Side-chain replacements in an antibody against a HicB-like antitoxin

The binder, an antibody Fv, covers a patch of beta strands on a HicB-like antitoxin domain protein from Cytophagales. Two phenylalanines and a methionine give the patch a hydrophobic center, bordered by acidic loops and a helix.

Target sequence: MHEMKSRNYKVHITKQEDGGYMANIPSLQHCFSFGETIEEAIEHVKEALEGVLMVMEEKGLPIPDDNDVIEASITISESSSKNRLSNLVSA

Starting Fv: VH: EVQLVESGGGLVQPDGSLRLSCAVSGYSIKNSLFQNWIRQAPGKGLEWVASVLNDDYSTYNPSVKGRITISRDDSKNTFYLQMNSLRAEDTAVYYCARTRLGGSALFMAVWGQGTLVTVSS VL: DIQLTQSPSSLSASVGDRVTITCRASQSLLLFVNGSLNWYQQKPGKAPKLLIYAASNLQSGVPSRFSGSGSGTDFTLTISSLQPEDFATYYCQQENNYSSTFGQGTKVEIK

Predicted structure:
Amino acid sequence: MHEMKSRNYKVHITKQEDGGYMANIPSLQHCFSFGETIEEAIEHVKEALEGVLMVMEEKGLPIPDDNDVIEASITISESSSKNRLSNLVSA
Amino acid sequence: EVQLVESGGGLVQPDGSLRLSCAVSGYSIKNSLFQNWIRQAPGKGLEWVASVLNDDYSTYNPSVKGRITISRDDSKNTFYLQMNSLRAEDTAVYYCARTRLGGSALFMAVWGQGTLVTVSS
Amino acid sequence: DIQLTQSPSSLSASVGDRVTITCRASQSLLLFVNGSLNWYQQKPGKAPKLLIYAASNLQSGVPSRFSGSGSGTDFTLTISSLQPEDFATYYCQQENNYSSTFGQGTKVEIK
């Protein structure tokens, strides 16, 4: 009866100097958390995300998501003079 | 061996400015958790001042907001506390401290020895 | 804003006594991402030293007579058998992704 709604968020994982991981959600200001493993960091940032979304809904704030976001990476070789942009867009 | 060493304390006039440094050795502050400043006025307790995570995120005790800025320089492995418009209540020993993670918890695992800031008329 | 209130502000005890210090948070620390309640010891003229992290975890090198307990808003540091070197001021501290707060401290004097 009730439609399922889902919001997608991209999570960036950064390995920390002292052996842990930071997980952050760039589309939401100051939504991040830490864990000793990647899996823990993801679970903790999901908990933070749920709290941030609850507060935003209570305040009637517009809620962004990443449903239309596509991420890609580009590698540049400083010693290659002939390698132009052939891999710029890979989807 | 992890070490944090504060410097830059001293005597300063009211409404003056001072920049404290925390030189870090034994780990890299780049991609580390929070680096912190904590102060202790003579005969008083500990008061958190500010923390920095990265170039985009720093947090401050409301009591110092607008006058104090924390920053870091990854290339020098050093972080800073810029204090402006100094007042008598800013007189304290200033400690720097490193936050570590254990499980899901954050704690200030390693502290420097402190540097004294005195604001006198 | 989270305030931490320690009790008592000071106490006197004899060597061998069991000492208990409490810390009460103005809000449940379970509501905060990566939130923790930690305990520090500070001797005169020295930097604070971490004793207990995340309410109950003993930091490496800290004697086993120190222990911590609690969750949410109410936390306790216990010294099971006070030693002469335990003369110090003890602070509770909360830390999360957004802020940190220290309690006002508890001075322990040995009579």

Binder residues carry the prefix HC for the heavy chain or LC for the light chain, and residues without a prefix belong to the target. Numbering runs sequentially along each chain. All structures and binding outcomes here are computed rather than measured, so they may be mistaken.

At the start, HC L33, HC F34, HC L53 and HC Y57 gather around target F32 and F34. The first HC loop meets E17, the third reaches D18 and E36, and the light chain hydrogen bonds to the strand edge. Each design is built on, and compared with, the best one so far, called the template.

The binder with HC L53I + HC S104Y is predicted to underperform the template. HC L53 normally rests against M22, F32 and F34, while HC S104 only grazes H44 on the helix. The variant cannot be placed reliably, so its contacts are unknown. Isoleucine branches closer to the backbone than leucine and may fit the hydrophobic center poorly, but the bulky tyrosine could also be responsible.

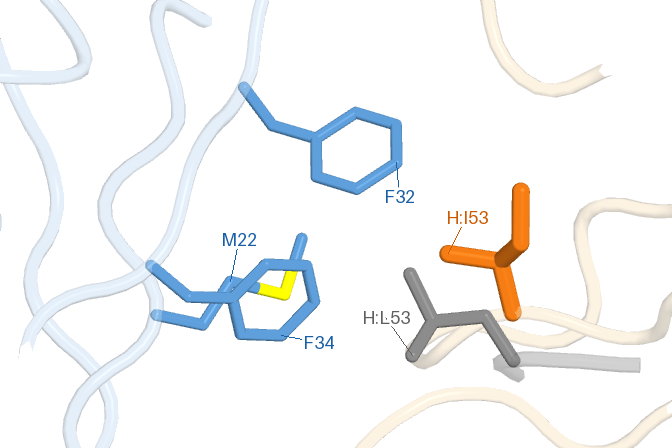
HC L53I beside target M22, F32 and F34, with the old side chain in gray, the new one in orange and target residues in blue. Only one of the repeated predictions is pictured each time, with dashes for its possible hydrogen bonds; the text follows the consensus of the predictions, so the two can differ.

When HC S28R is introduced into the template, predicted binding declines. The serine lies against E17, so arginine might seem a natural partner for that acid, yet no dependable model of the complex emerges. A nearby opposite charge is apparently not enough, and the starting Fv remains the template.

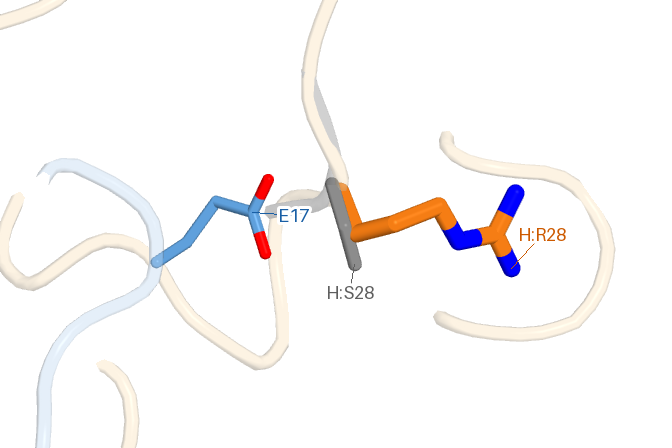
HC S28R near target E17, with the variant overlaid on the template's pose.

Modelled binding under HC R98K + LC Y98D is roughly preserved. Lysine keeps the salt bridge that HC R98 makes to D18, although HC R100 loses its own bridge to that residue. The aspartate gives up the hydrogen bond from LC Y98 to the H30 backbone and finds no lasting partner. These losses seem affordable, but without a gain neither replacement is kept.

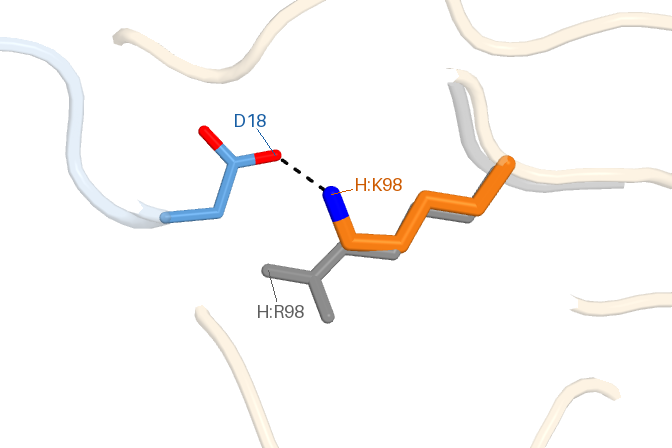
HC R98K beside target D18.

The binder with HC R98N is expected to roughly match the template, which stays unchanged. The shorter, neutral asparagine makes no consistent contact, and both HC R98 and HC R100 salt bridges to D18 disappear. They may contribute little overall, perhaps because pairing charges at a surface barely repays the cost of stripping away their water.

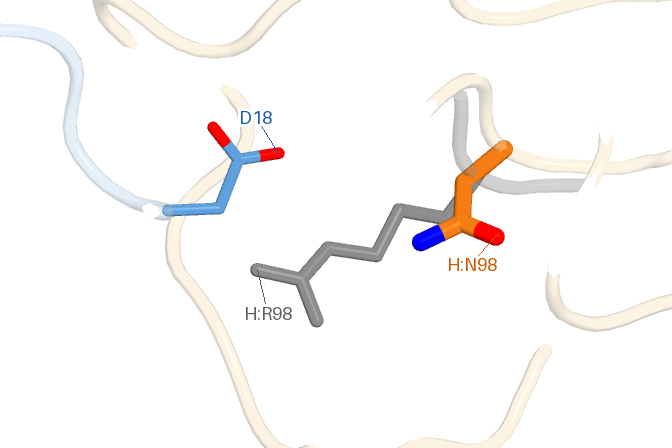
HC R98N beside target D18.

When HC S28K + HC L33N is introduced, predicted binding improves. Lysine lies against E17 as serine did, while asparagine keeps the leucine's contact with target F34 and drops the one with Q16. Elsewhere, HC S104 gains a hydrogen bond to E40. Lysine may suit the acidic loop, though the arginine result argues against charge alone, and neither replacement can be credited separately. This design becomes the template.

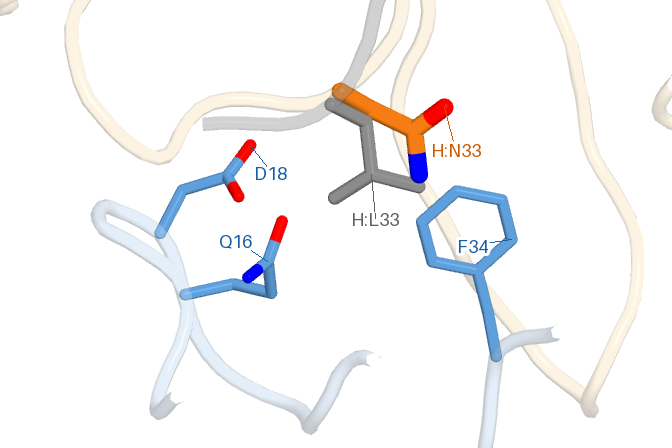
HC L33N with target Q16, D18 and F34.

Computed binding under HC S32T + HC L106I is essentially unchanged. Both positions are peripheral: HC S32 brushes Q16 and E17 and the threonine only Q16, while the light touch at HC 106 moves from target F34 to F32. The binder shifts, gaining contacts with Q29 and G51 as HC F34 and HC L53 leave target F34. Gains and losses may cancel, and the pair is set aside.

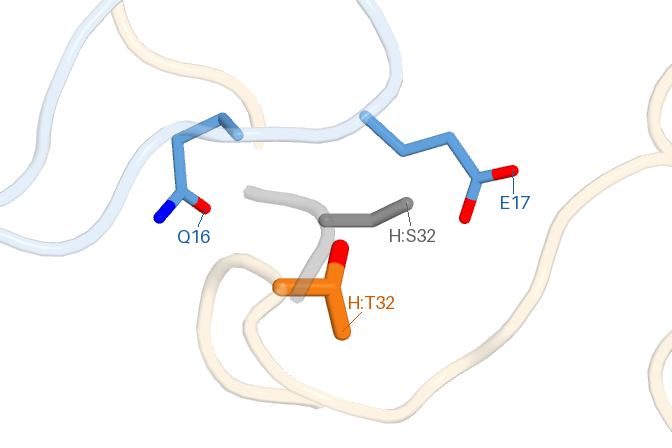
HC S32T near target Q16 and E17.

The binder with HC Y57S + HC G102K falls short of the template in predicted binding. Serine removes the ring that lies against H30 and F32, and lysine adds a long side chain where glycine just skims E36. With no trustworthy placement for the variant, lost aromatic packing and a disturbed loop both remain plausible causes. Neither replacement is carried forward.

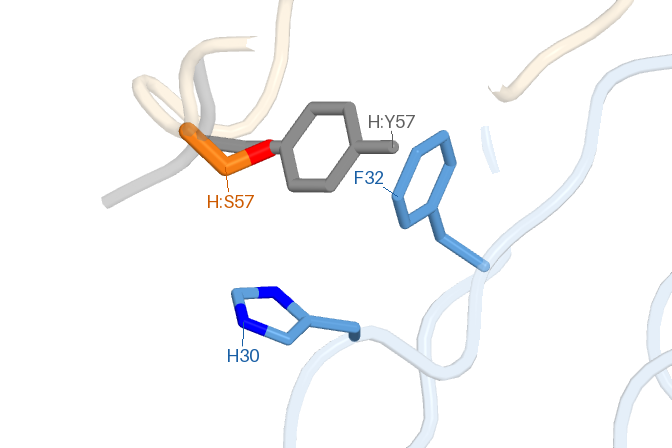
HC Y57S with target H30 and F32, the variant overlaid on the template's pose.

When HC G103K + LC E95D is introduced, predicted binding declines sharply, and the template stands. HC G103 hydrogen bonds to E36 through its backbone, whereas LC E95 has no regular target partner. The new contacts are uncertain. Glycine allows backbone shapes that other residues resist, so lysine may distort the loop despite its complementary charge, although an indirect effect of LC E95D cannot be excluded.

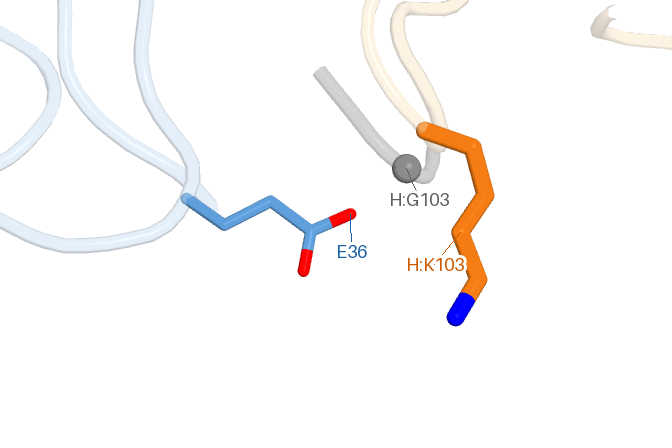
HC G103K near target E36, with the variant overlaid on the template's pose.

Modelled binding under HC Y57S + HC R98E is impaired. Serine only grazes Q29 and H30 in place of the tyrosine's packing, and glutamate loses the salt bridge to D18, which it may repel. The binder shifts, breaking the backbone bond between HC N31 and E17 and drawing HC N33 and HC F34 off target F34. The pair is dropped. Both designs containing HC Y57S fare worse, which suggests that the ring matters without isolating its effect.

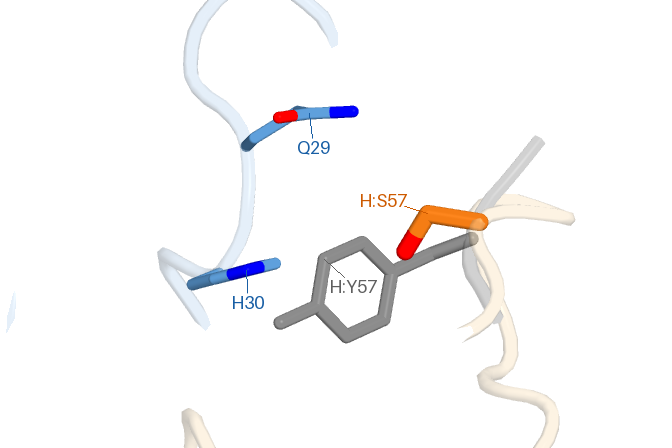
HC Y57S near target Q29 and H30, with the template overlaid on the new pose.

The binder with HC Y27K is predicted to outbind the template. Tyrosine has no persistent target contact, but lysine lies along E17 and hydrogen bonds to its backbone. Neighboring HC K28 gains a backbone hydrogen bond with E17 too. Because the replacement comes alone, the gain belongs to it, probably through a closer fit to the acidic loop. It joins the template.

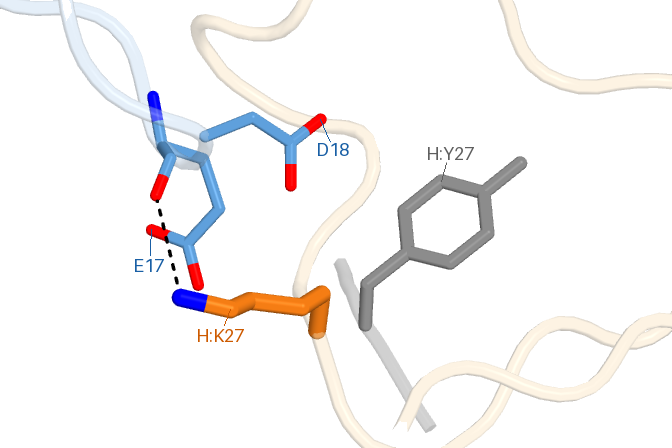
HC Y27K beside target E17 and D18.

When HC K28I is introduced, computed binding drops steeply, so the lysine stays. Isoleucine still touches E17, but the backbone hydrogen bond is gone. The binder moves, taking HC F34 and HC L53 off target F34 and LC V33 off H44, and new light-chain contacts with H30 and F32 evidently fail to compensate. A branched, nonpolar residue at this polar edge seems able to unsettle the center as well.

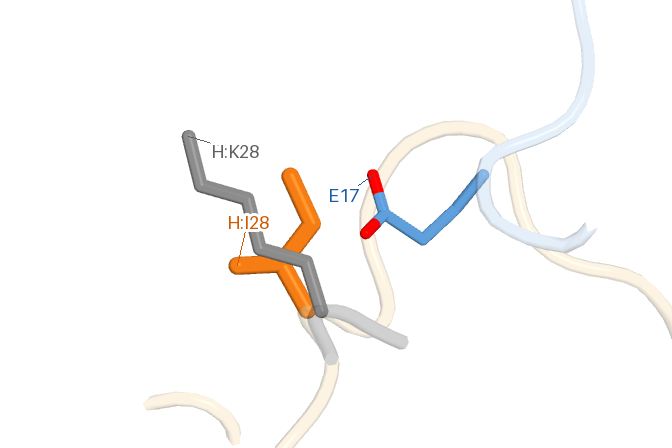
HC K28I beside target E17.

Predicted binding under HC S104R + LC N34M is improved. Where serine hydrogen bonds to H44, arginine lies against it and reaches E47 to form a salt bridge. Methionine trades the asparagine's hydrogen bonds to S33 and the target F34 backbone for packing on H44, while still touching target F34. Both longer side chains thus engage the helix, which may explain the gain, and they enter the template together.

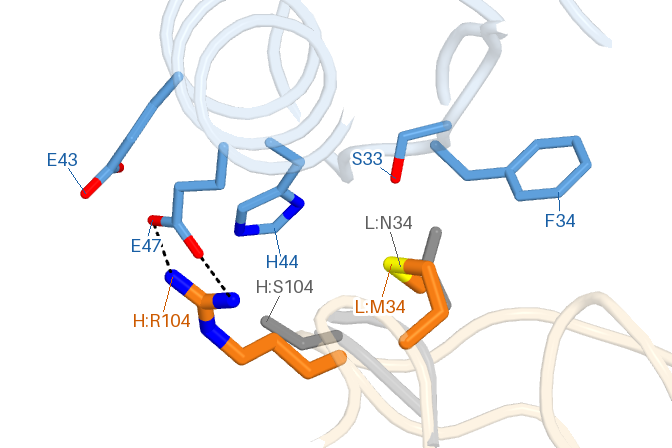
LC N34M + HC S104R with target S33, F34, E43, H44 and E47.

The binder with HC R104T + LC V33Y is expected to fall far below the template and is discarded. HC R104 and LC V33 both meet H44 and E47, and the variant settles into no convincing pose. Threonine cannot reproduce the salt bridge, and tyrosine may be too large for the valine's place against the helix. Either could account for the loss.

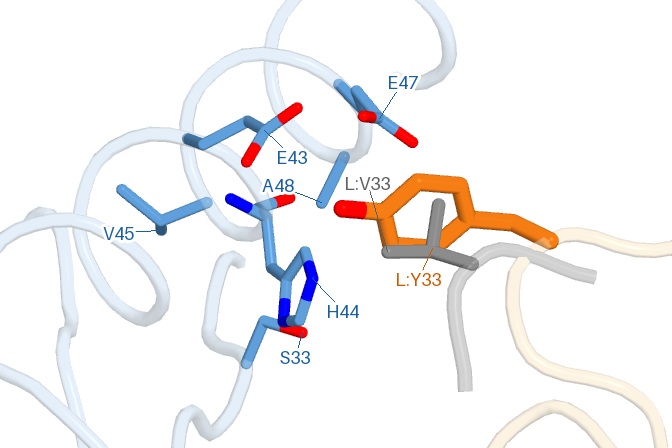
LC V33Y with target S33, E43, H44, V45, E47 and A48, the variant overlaid on the template's pose.

When HC K27Y + LC M34N restores two starting residues, predicted binding declines greatly. Tyrosine only brushes E17, without the lysine's hydrogen bond. Asparagine bonds to S33 and the F32 backbone but lacks the methionine's packing on target F34 and H44. The binder shifts, and HC N33 and HC L53 also leave target F34. The result agrees with the earlier gain from HC Y27K, though the methionine's share remains unresolved. The template is retained.

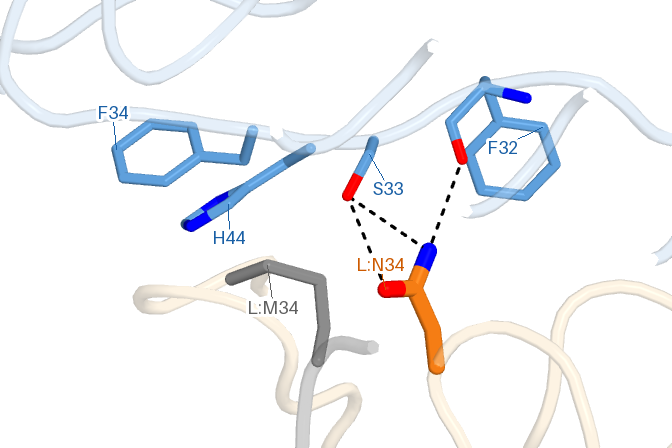
LC M34N with target F32, S33, F34 and H44.

Modelled binding under HC N31Y + HC L101N is severely impaired. HC N31 touches T14 and pairs backbone to backbone with E17, while HC L101 spans target F34, G35 and E36. Neither new residue holds a stable contact. Tyrosine may displace its loop, and polar asparagine is probably a poor substitute for this leucine's packing. Neither is kept.

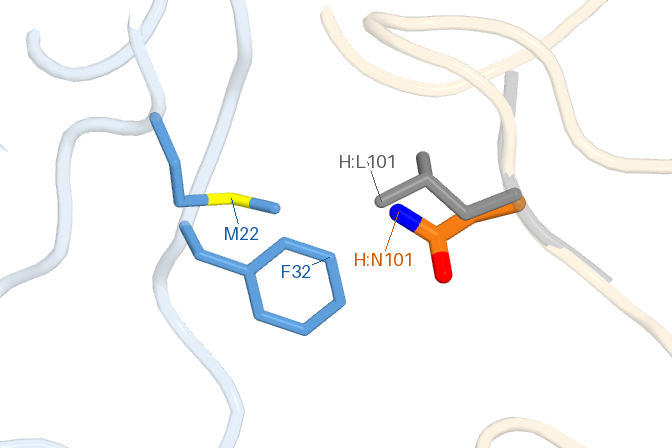
HC L101N near target M22 and F32, with the template overlaid on the new pose.

The best design overall carries HC Y27K + HC S28K + HC L33N + HC S104R + LC N34M. Its predicted binding is far better than that of the starting Fv, and its interface is modelled with moderate confidence.

Final Fv: VH: EVQLVESGGGLVQPDGSLRLSCAVSGKKIKNSNFQNWIRQAPGKGLEWVASVLNDDYSTYNPSVKGRITISRDDSKNTFYLQMNSLRAEDTAVYYCARTRLGGRALFMAVWGQGTLVTVSS VL: DIQLTQSPSSLSASVGDRVTITCRASQSLLLFVMGSLNWYQQKPGKAPKLLIYAASNLQSGVPSRFSGSGSGTDFTLTISSLQPEDFATYYCQQENNYSSTFGQGTKVEIK

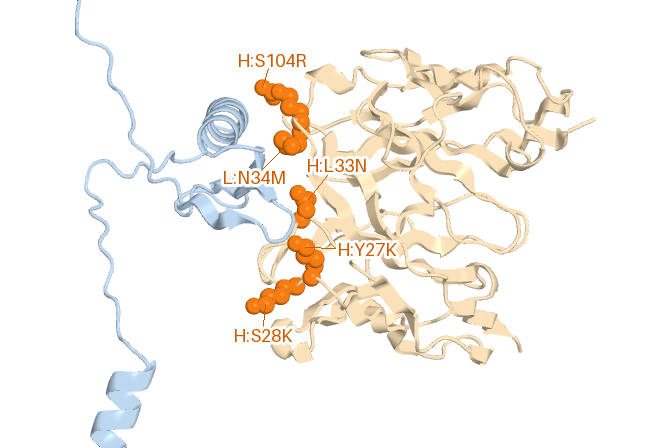
The whole final complex, with the target in pale blue, the binder in pale orange and side chains that differ from the start as orange spheres.

For this target, the predictions favor a hydrophobic cover over F32 and F34, supplied by aromatic rings at HC 34 and HC 57, leucines at HC 53 and HC 101, and methionine at LC 34, with asparagine at HC 33 alongside. At the E17 loop they favor lysines at HC 27 and HC 28, the choices best supported by single replacements, together with the backbone pairing of HC N31. Against the helix they favor a long, basic arginine at HC 104 and a compact valine at LC 33, although that evidence comes from paired replacements. The salt bridges to D18 appear dispensable.

The predictions disfavor arginine or isoleucine at HC 28, and designs that shrink HC Y57, make HC L101 polar, or put lysine in place of the glycines at HC 102 and HC 103. Positive charge appears to help on this acidic surface only where the side chain fits and leaves the backbone hydrogen bonds and hydrophobic cover in place.